# Reshaping a minibinder against an mRNA interferase

A methionine sits on a strand of this mRNA interferase from Actinomycetes, offering a flexible, greasy side chain amid arginines, lysines and aspartates. A 63-residue, three-helix minibinder is modelled against this patch. All the structures and binding outcomes described here come from computational prediction, and none has been measured.

Target sequence: MPTKFPQGFPQRGEIYLVDFDPSRGSEQAGMRPAVVVSHDAINRSSPTVVVAAMTRTIPTKDYPQNVHLEAGSPLKDAGTILGAQLITVDKSRLVRRRGELPPSKVRELGEALRAALDIRGIRQ

Starting binder sequence: SGPEEVAAINRKIIASVDSGKISKAELRALLEELRDLYIKYGAENFPEYAESAAFVQETIEDL

Computed backbone of the complex, before any changes:
């Protein structure tokens, strides 16, 4: 049995090829990779998840809301997770699992999301 | 039109994946069709499709 979701649901830190519906006017139109960022309790029970968009463009400037991914970890080519581009998508739009972030990048993702949303003073 | 053709293939891919019965060969074929549409229309009026084509190609290679 092919398993779109190896653990029965998409987990935080996993990367999927996602269908971003162009009829919704999204600048992220088309099929693109994205990282699941929502809490696993939500990911297990909800028909939707929240993802952060990814791009192959490497910004010339480091922004605290962005996370750089090196080639091969986990995708073949390097890319950037855009922590300020959060999209709620139906699970059906997750087409294929592309891998998962290494633990260090999961930590960086958390800091990027806190920066994007101006969350301060929350215990570590 | 370009966006309509892309949307039609995307819906077919979604439905096929959700069925749980698509083979890797079938998924590859649909993704190749989608990639070719992105390349075609990316060269015309939808330059944003070039990056989408690259992402789909990467997924094909990873099957």
């Amino acid at each position: 049995m092919p398993t779109k979701f190896p653990q029965g649901f998409p987990q935080r830190g996993e990367i999927y090829l996602v269908d971003f519906d162009p009829s919704r006017g999204s600048e992220q139109a088309g099929m693109r990779p994205a990282v699941v960022v929502s809490h696993d309790a939500i990911n297990r029970s909800s028909p939707t998840v929240v993802v952060a968009a990814m791009t192959r463009t490497i910004p010339t400037k480091d922004y605290p809301q962005n996370v750089h991914l090196e080639a091969g970890s986990p995708l073949k080519d390097a890319g950037t997770i855009l922590g300020a581009q959060l999209i709620t998508v139906d699970k059906s739009r997750l087409v294929r699992r592309r891998g998962e972030l290494p633990p260090s990048k999961v930590r960086e993702l958390g800091e990027a999301l806190r920066a994007a949303l101006d969350i301060r003073g929350i215990r570590q | 039109s370009g966006p309509e053709e892309v949307a039609a293939i995307n819906r077919k891919i979604i439905a096929s994946v959700d069925s749980g019965k698509i083979s890797k060969a079938e998924l590859r074929a649909l993704l190749e069709e989608l990639r070719d549409l992105y390349i075609k229309y990316g060269a015309e009026n939808f330059p944003e499709y070039a990056e989408s084509a690259a992402f789909v190609q990467e997924t094909i290679e990873d099957l």

At the start, the binder's Asn10, Ile13 and Leu34 gather around the target's Met31. Helix 1 also reaches the target's Lys4, Asp19, Ser92 and Arg93, while helix 3 runs along a basic stretch formed by the target's Arg32, Arg56, Lys76 and Arg98. Each mutant below carries substitutions in the binder and is compared with the current lead, the best design up to that point.

1. F55M underperforms in silico. On helix 3, the binder's Phe55 rests its ring against the target's Arg32, Pro33, Thr55 and Arg56, and with methionine there the binder cannot be placed reliably. A flexible, uncharged chain may be a poor replacement for a flat ring between arginines. The starting design remains the current lead.

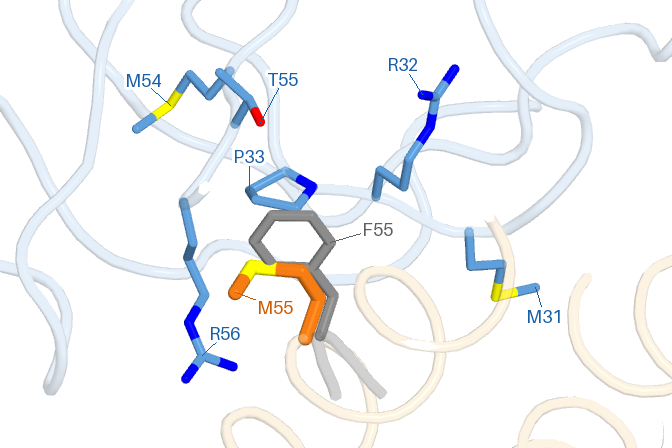
F55M, with the old side chain in gray, the new one in orange and target residues, including Arg32, Pro33, Thr55 and Arg56, in blue. The close-ups each come from a single predicted structure, whose polar contacts are dashed; only those that persist from model to model count as bonds in the text.

2. I14L comes out ahead in the prediction. Ile14, on binder helix 1, lies against the target's Asp19, Ser92 and Arg93, and leucine keeps the Asp19 and Arg93 contacts. Moving the branch one carbon outward may ease the fit, and leucine generally suits a helix better, but the contacts alone do not explain the gain. I14L is carried forward.

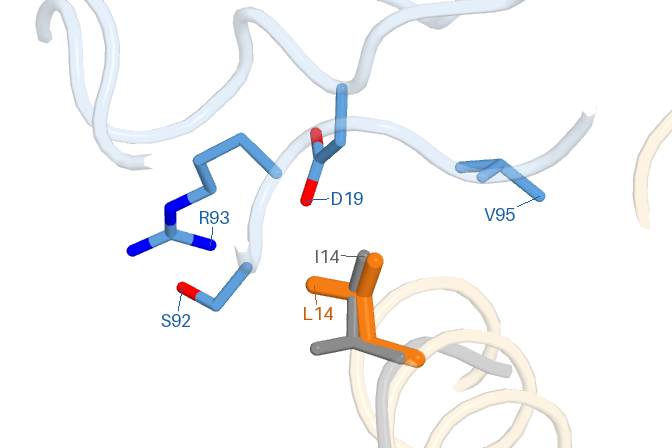
I14L beside the target's Asp19, Ser92, Arg93 and Val95.

3. With D18L+A54M, predicted affinity falls sharply. In the current lead, Asp18 on helix 1 forms a salt bridge with the target's Lys4, and the small Ala54 on helix 3 sits against the target's Arg56. The mutant has no dependable binding mode. Either a greasy residue beside the lysine or extra bulk beside the arginine could be responsible.

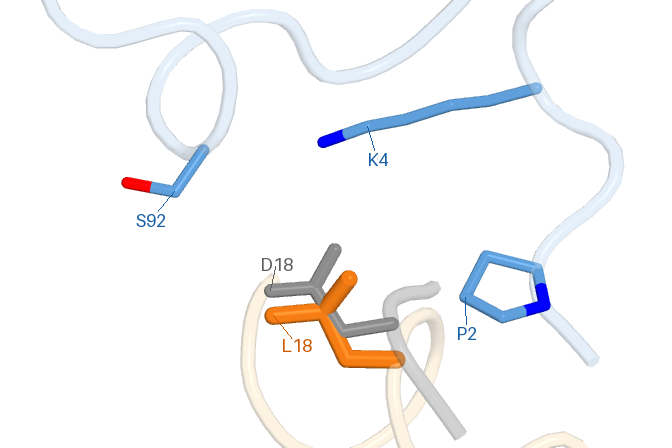
D18L overlaid on the earlier design's pose, near the target's Pro2, Lys4 and Ser92.

4. Y38E is expected to be a much weaker binder. Tyr38, on binder helix 2, covers the target's Gly30 and hydrogen-bonds to the backbone of neighbouring Met31. Glutamate is shorter, has no ring and normally cannot donate a hydrogen bond, which may be why no convincing complex emerges.

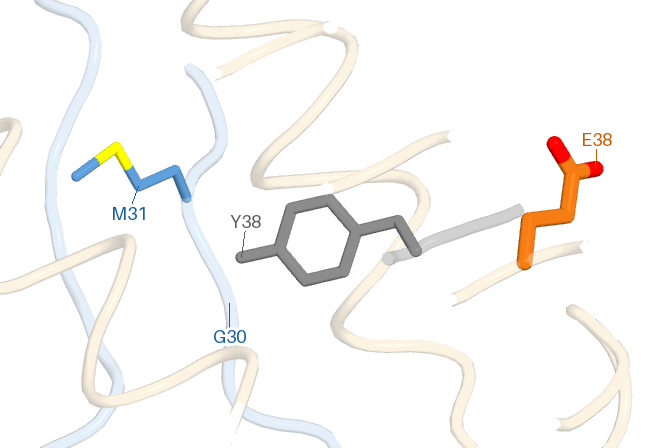
Y38E superimposed on the earlier design's pose, with the target's Gly30 and Met31.

5. The modelled interface deteriorates badly with D62S. Near the end of helix 3, the binder's Asp62 pairs with the target's Arg98 in a salt bridge. Serine has neither the charge nor the reach, and the binder's position becomes uncertain, suggesting that this pairing holds down the end of the helix.

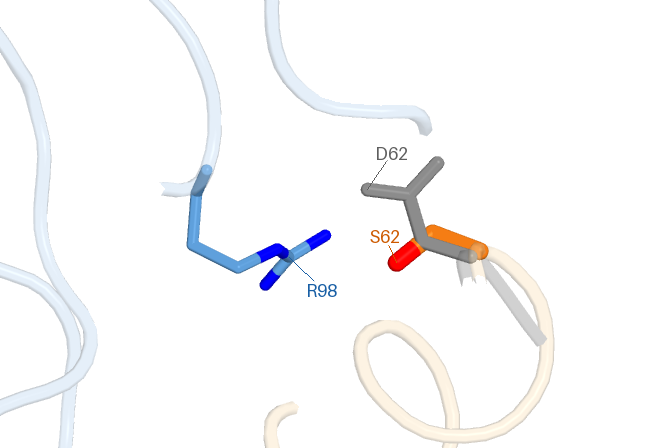
D62S placed on the earlier design's pose, next to the target's Arg98.

6. D18S leaves predicted affinity about the same. The salt bridge to the target's Lys4 disappears, and the new serine only grazes the target's Ser92. Elsewhere, the binder's Tyr38 loses its packing against the target's Gly30. A negative charge therefore seems dispensable at position 18, although the same substitution is costly at position 62. The current lead keeps Asp18.

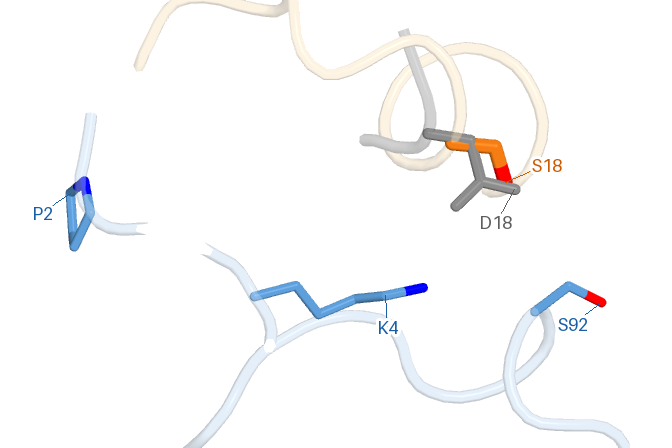
D18S with the target's Pro2, Lys4 and Ser92.

7. A54D+T59E finishes roughly level in the prediction. Thr59, on binder helix 3, touches the target's Leu17 and Arg98 and hydrogen-bonds to the latter. Glutamate keeps the Leu17 contact and forms salt bridges with the target's Arg96 and Arg98, while the binder's Tyr38 gains a hydrogen bond to the target's Asp21. However, the new Asp54 hardly meets the target's Arg56, and the binder's Glu58 and Leu63 each give up an interaction. Gains and losses plausibly cancel, and neither substitution is kept.

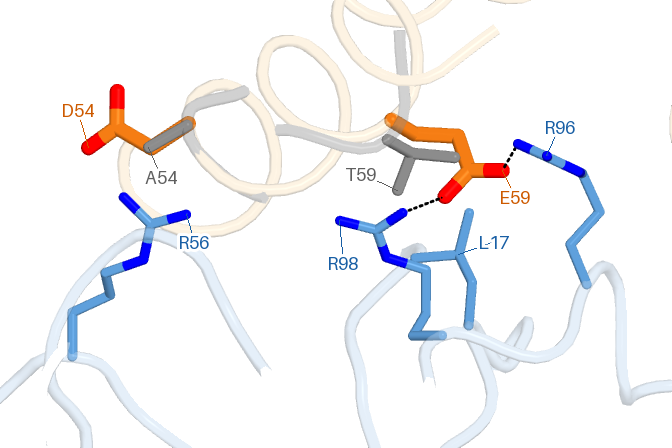
A54D+T59E among the target's Leu17, Arg56, Arg96 and Arg98.

8. D62N comes out far behind in the prediction. Asparagine is nearly the same size and shape as aspartate, but it cannot form a salt bridge with the target's Arg98, and the mutant finds no well-defined position. Together with D62S, this points to charge as the property that matters here.

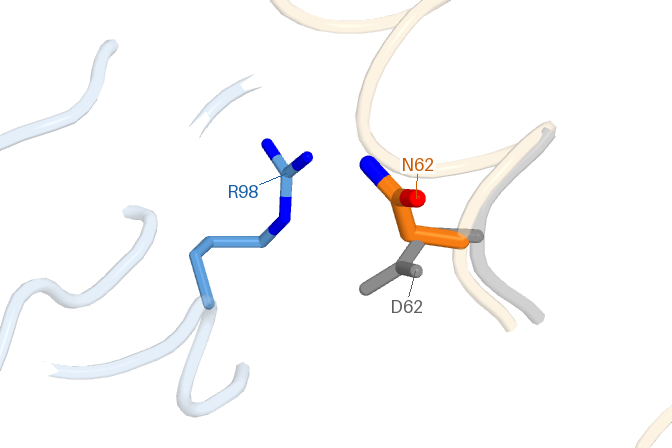
D62N overlaid on the earlier design's pose, beside the target's Arg98.

9. Predicted affinity falls with V6R+T59M. Val6, on binder helix 1, only brushes the target's Asp21, whereas Thr59 is engaged with the target's Leu17 and Arg98. Methionine removes the hydroxyl available to Arg98, and arginine adds positive charge against an already basic site. Either might hurt, but the complex is too uncertain to show new contacts.

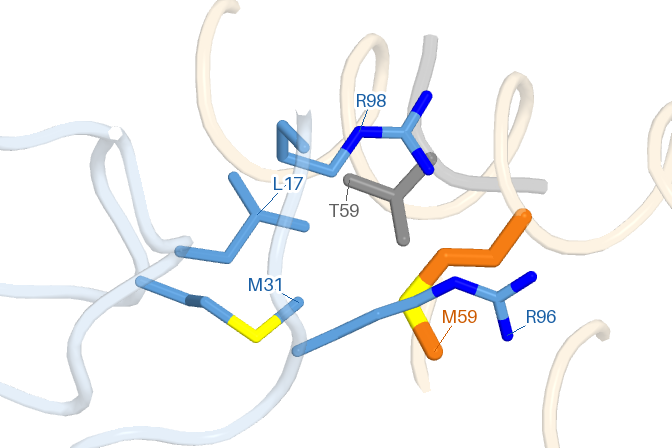
T59M with the target's Leu17, Met31, Arg96 and Arg98.

10. Y49N+E51K underperforms by a wide margin in silico. On binder helix 3, Tyr49 makes only glancing contact with the target's Ala29. Glu51 is much busier, forming a salt bridge with the target's Arg32 and hydrogen bonds to its Thr55 and the backbone of its Arg56. The mutant has no reliable placement. Reversing the charge between arginines is the likelier cause, though Y49N may contribute.

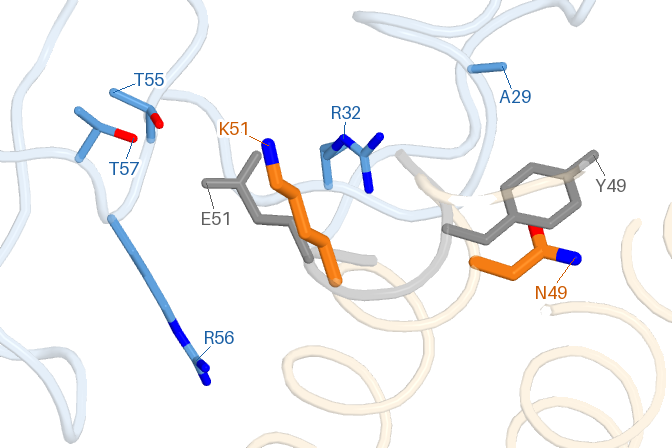
Y49N+E51K near the target's Ala29, Arg32, Thr55 and Arg56.

11. I13D+T59W is expected to bind far more weakly. Ile13, on binder helix 1, is part of the hydrophobic cover over the target's Met31, where an aspartate would be hard to bury. Tryptophan, meanwhile, demands much more room than threonine beside the target's Leu17 and Arg98. No trustworthy arrangement is found, and the effects cannot be separated.

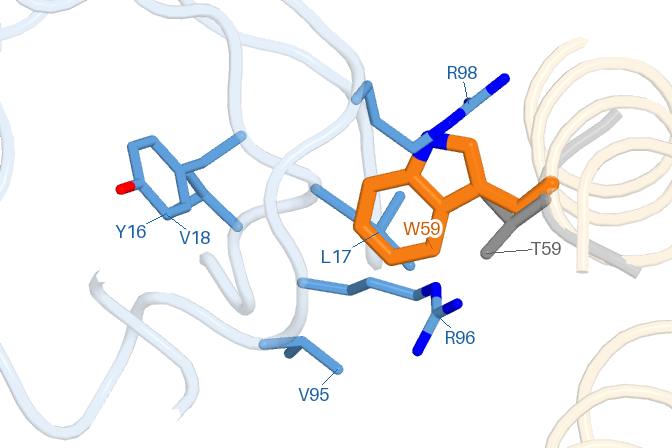
T59W superimposed on the earlier design's pose, with target residues including Leu17, Val95, Arg96 and Arg98.

12. V56Y causes a steep fall in predicted affinity. Val56, on binder helix 3, scarcely reaches the target's Met31, yet with tyrosine the binder no longer docks convincingly. Light contact need not mean spare room: the large ring may crowd the interface or disturb the packing of the binder's own helices.

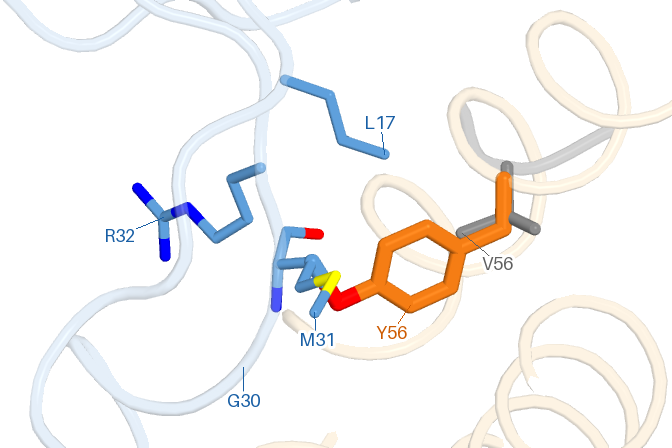
V56Y beside the target's Leu17, Gly30, Met31 and Arg32.

13. E58N comes out behind in the prediction. Glu58, on binder helix 3, hydrogen-bonds to the backbone of the target's Asp77 while sitting close to that residue's negative charge. Asparagine removes the repulsion, but the binding mode becomes unclear. An acid may be worth its local cost on a surface so rich in basic residues.

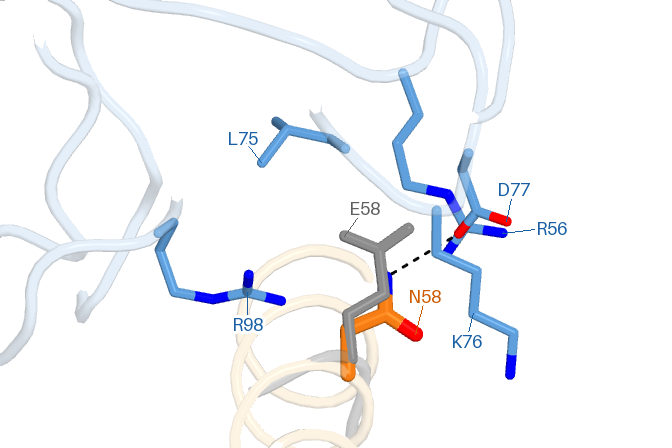
E58N with the target's Arg56, Lys76, Asp77 and Arg98.

14. With S52N+E58D, the modelled interface improves greatly. On helix 3 of the current lead, Ser52 hydrogen-bonds to the target's Arg32, whereas asparagine bonds to the target's backbone at Ala29 and Met31. Shortening Glu58 to aspartate trades the Asp77 contacts for packing against the target's Lys76 and a salt bridge with its Arg98, against which the binder's Asp62 now also packs. Backbone recognition and a better-placed charge could both contribute, and both substitutions are carried forward.

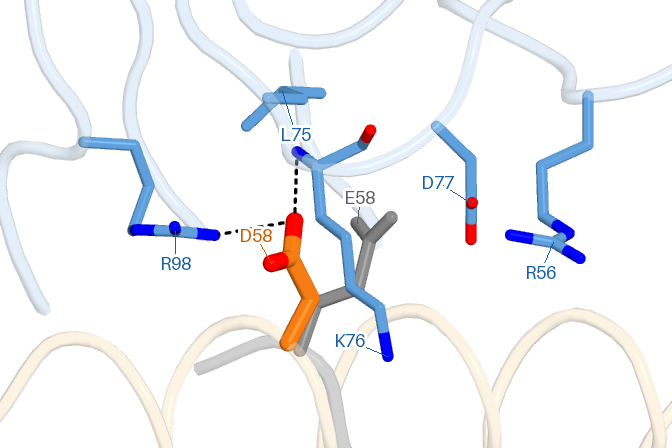
E58D among the target's Arg56, Lys76, Asp77 and Arg98.

15. F55D performs about as well as the current lead in silico. Aspartate still touches the target's Pro33 and replaces ring packing with salt bridges to its Arg32 and Arg56. Nearby, the binder's Asp58 switches its salt bridge from the target's Arg98 to Arg56, and the binder's Glu51 loses some contacts. These arginines seem to accept either a ring or an acid; methionine, tried in an earlier background, is neither. Phe55 stays.

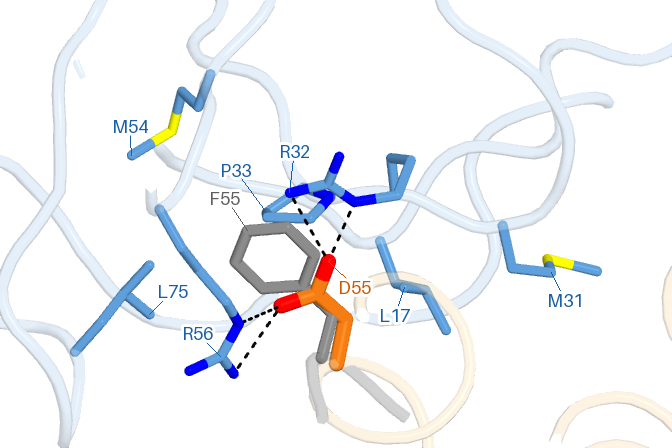
F55D with target residues including Arg32, Pro33 and Arg56.

16. L14A+N52S is expected to be a weaker binder. Alanine loses leucine's packing against the target's Asp19 and Arg93 and merely skims its Ser92. Serine keeps a hydrogen bond to the target's Met31 backbone but loses Ala29, and the binder's Asp58 no longer pairs with the target's Arg98. Both smaller side chains give something up, so either may explain the decline.

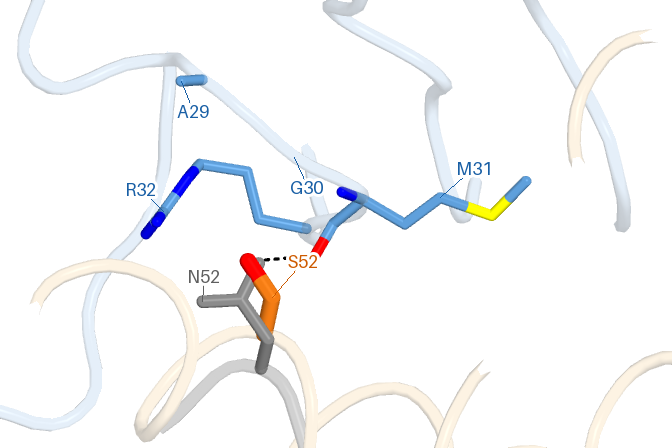
N52S alongside the target's Ala29, Gly30, Met31 and Arg32.

17. I13R+D62E lands far behind in the prediction. In the current lead, Ile13 nestles against the target's Met31 and Val95, an unwelcoming place for a long, charged arginine. Glutamate preserves the charge of Asp62 but could misalign it with the target's Arg98. The predicted complex is unreliable, so whether glutamate alone would be tolerated remains open.

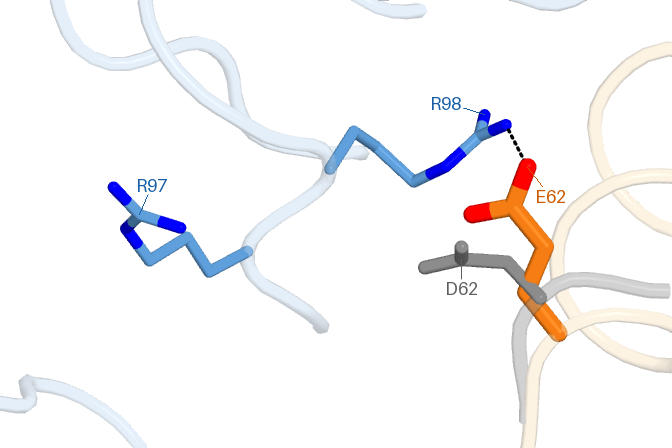
D62E next to the target's Arg97 and Arg98.

18. The modelled interface deteriorates with E51D+E61F. Aspartate at binder position 51 forms a salt bridge with the target's Arg56 but loses glutamate's links to Arg32, Thr55 and the Arg56 backbone. Farther along helix 3, Glu61 has a salt bridge with the target's Lys76, which phenylalanine hardly contacts. Lost reach, lost charge or both could account for the result.

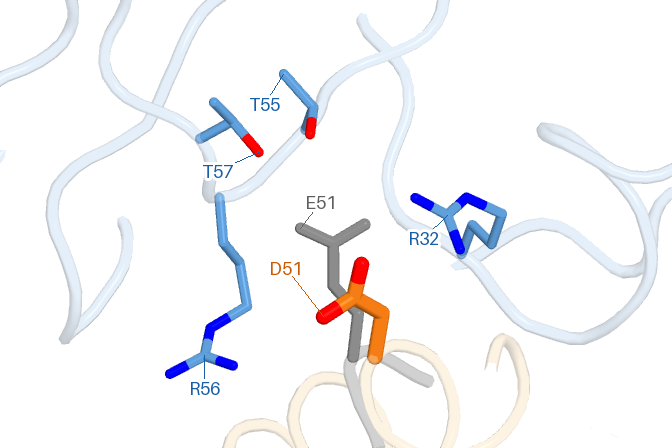
E51D with the target's Arg32, Thr55, Arg56 and Thr57.

19. Predicted affinity rises with D18N. The salt bridge to the target's Lys4 becomes a hydrogen bond, and asparagine also rests against the target's Ser92 and bonds to its backbone. An amide can both donate and accept hydrogen bonds, which may let it span partners that aspartate, serine and leucine cannot. Helix 3 contacts shift too: Thr59 gains packing against the target's Arg96, and Asp58 swaps its salt bridge with the target's Arg98 for a hydrogen bond from its own backbone. D18N is kept.

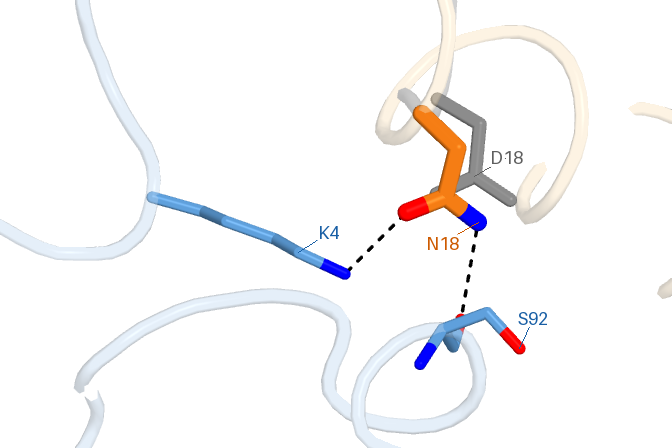
D18N beside the target's Lys4 and Ser92.

The best design overall is I14L+D18N+S52N+E58D. It far outperforms the starting design in silico, and its interface is predicted with confidence.

Final binder sequence: SGPEEVAAINRKILASVNSGKISKAELRALLEELRDLYIKYGAENFPEYAENAAFVQDTIEDL

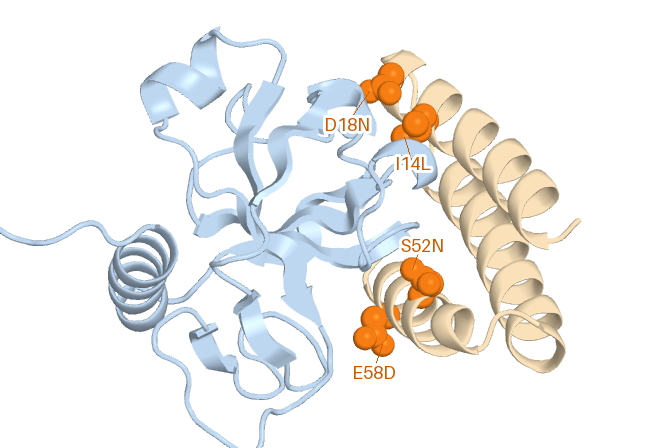
The whole final complex, with the target in pale blue, the binder in pale orange and the side chains that differ from the start as orange spheres.

Around the target's Met31, the predictions favor a close-fitting, mostly hydrophobic cover, supplied by the binder's Asn10, Ile13, Leu34, Tyr38 and Val56. Tyr38 and Asn52 add hydrogen bonds to the target's backbone there. On helix 1, the favored choices are leucine at position 14, against the target's Asp19 and Arg93, and asparagine at position 18, linking its Lys4 and Ser92.

Along helix 3, the predictions favor acids that meet the target's basic side chains: Glu51 for Arg32, Asp58 for Arg56, Glu61 for Lys76 and, with the clearest evidence, Asp62 for Arg98. Binder position 55 can take phenylalanine or aspartate, but fares worse with methionine. The models argue against neutralizing binder positions 58 or 62, replacing Tyr38 with an acid, or putting a large ring at position 56. Less certainly, because these substitutions come paired with others, they also disfavor a charge at position 13, a positive or shortened side chain at position 51, and bulky hydrophobic residues at positions 54 and 59.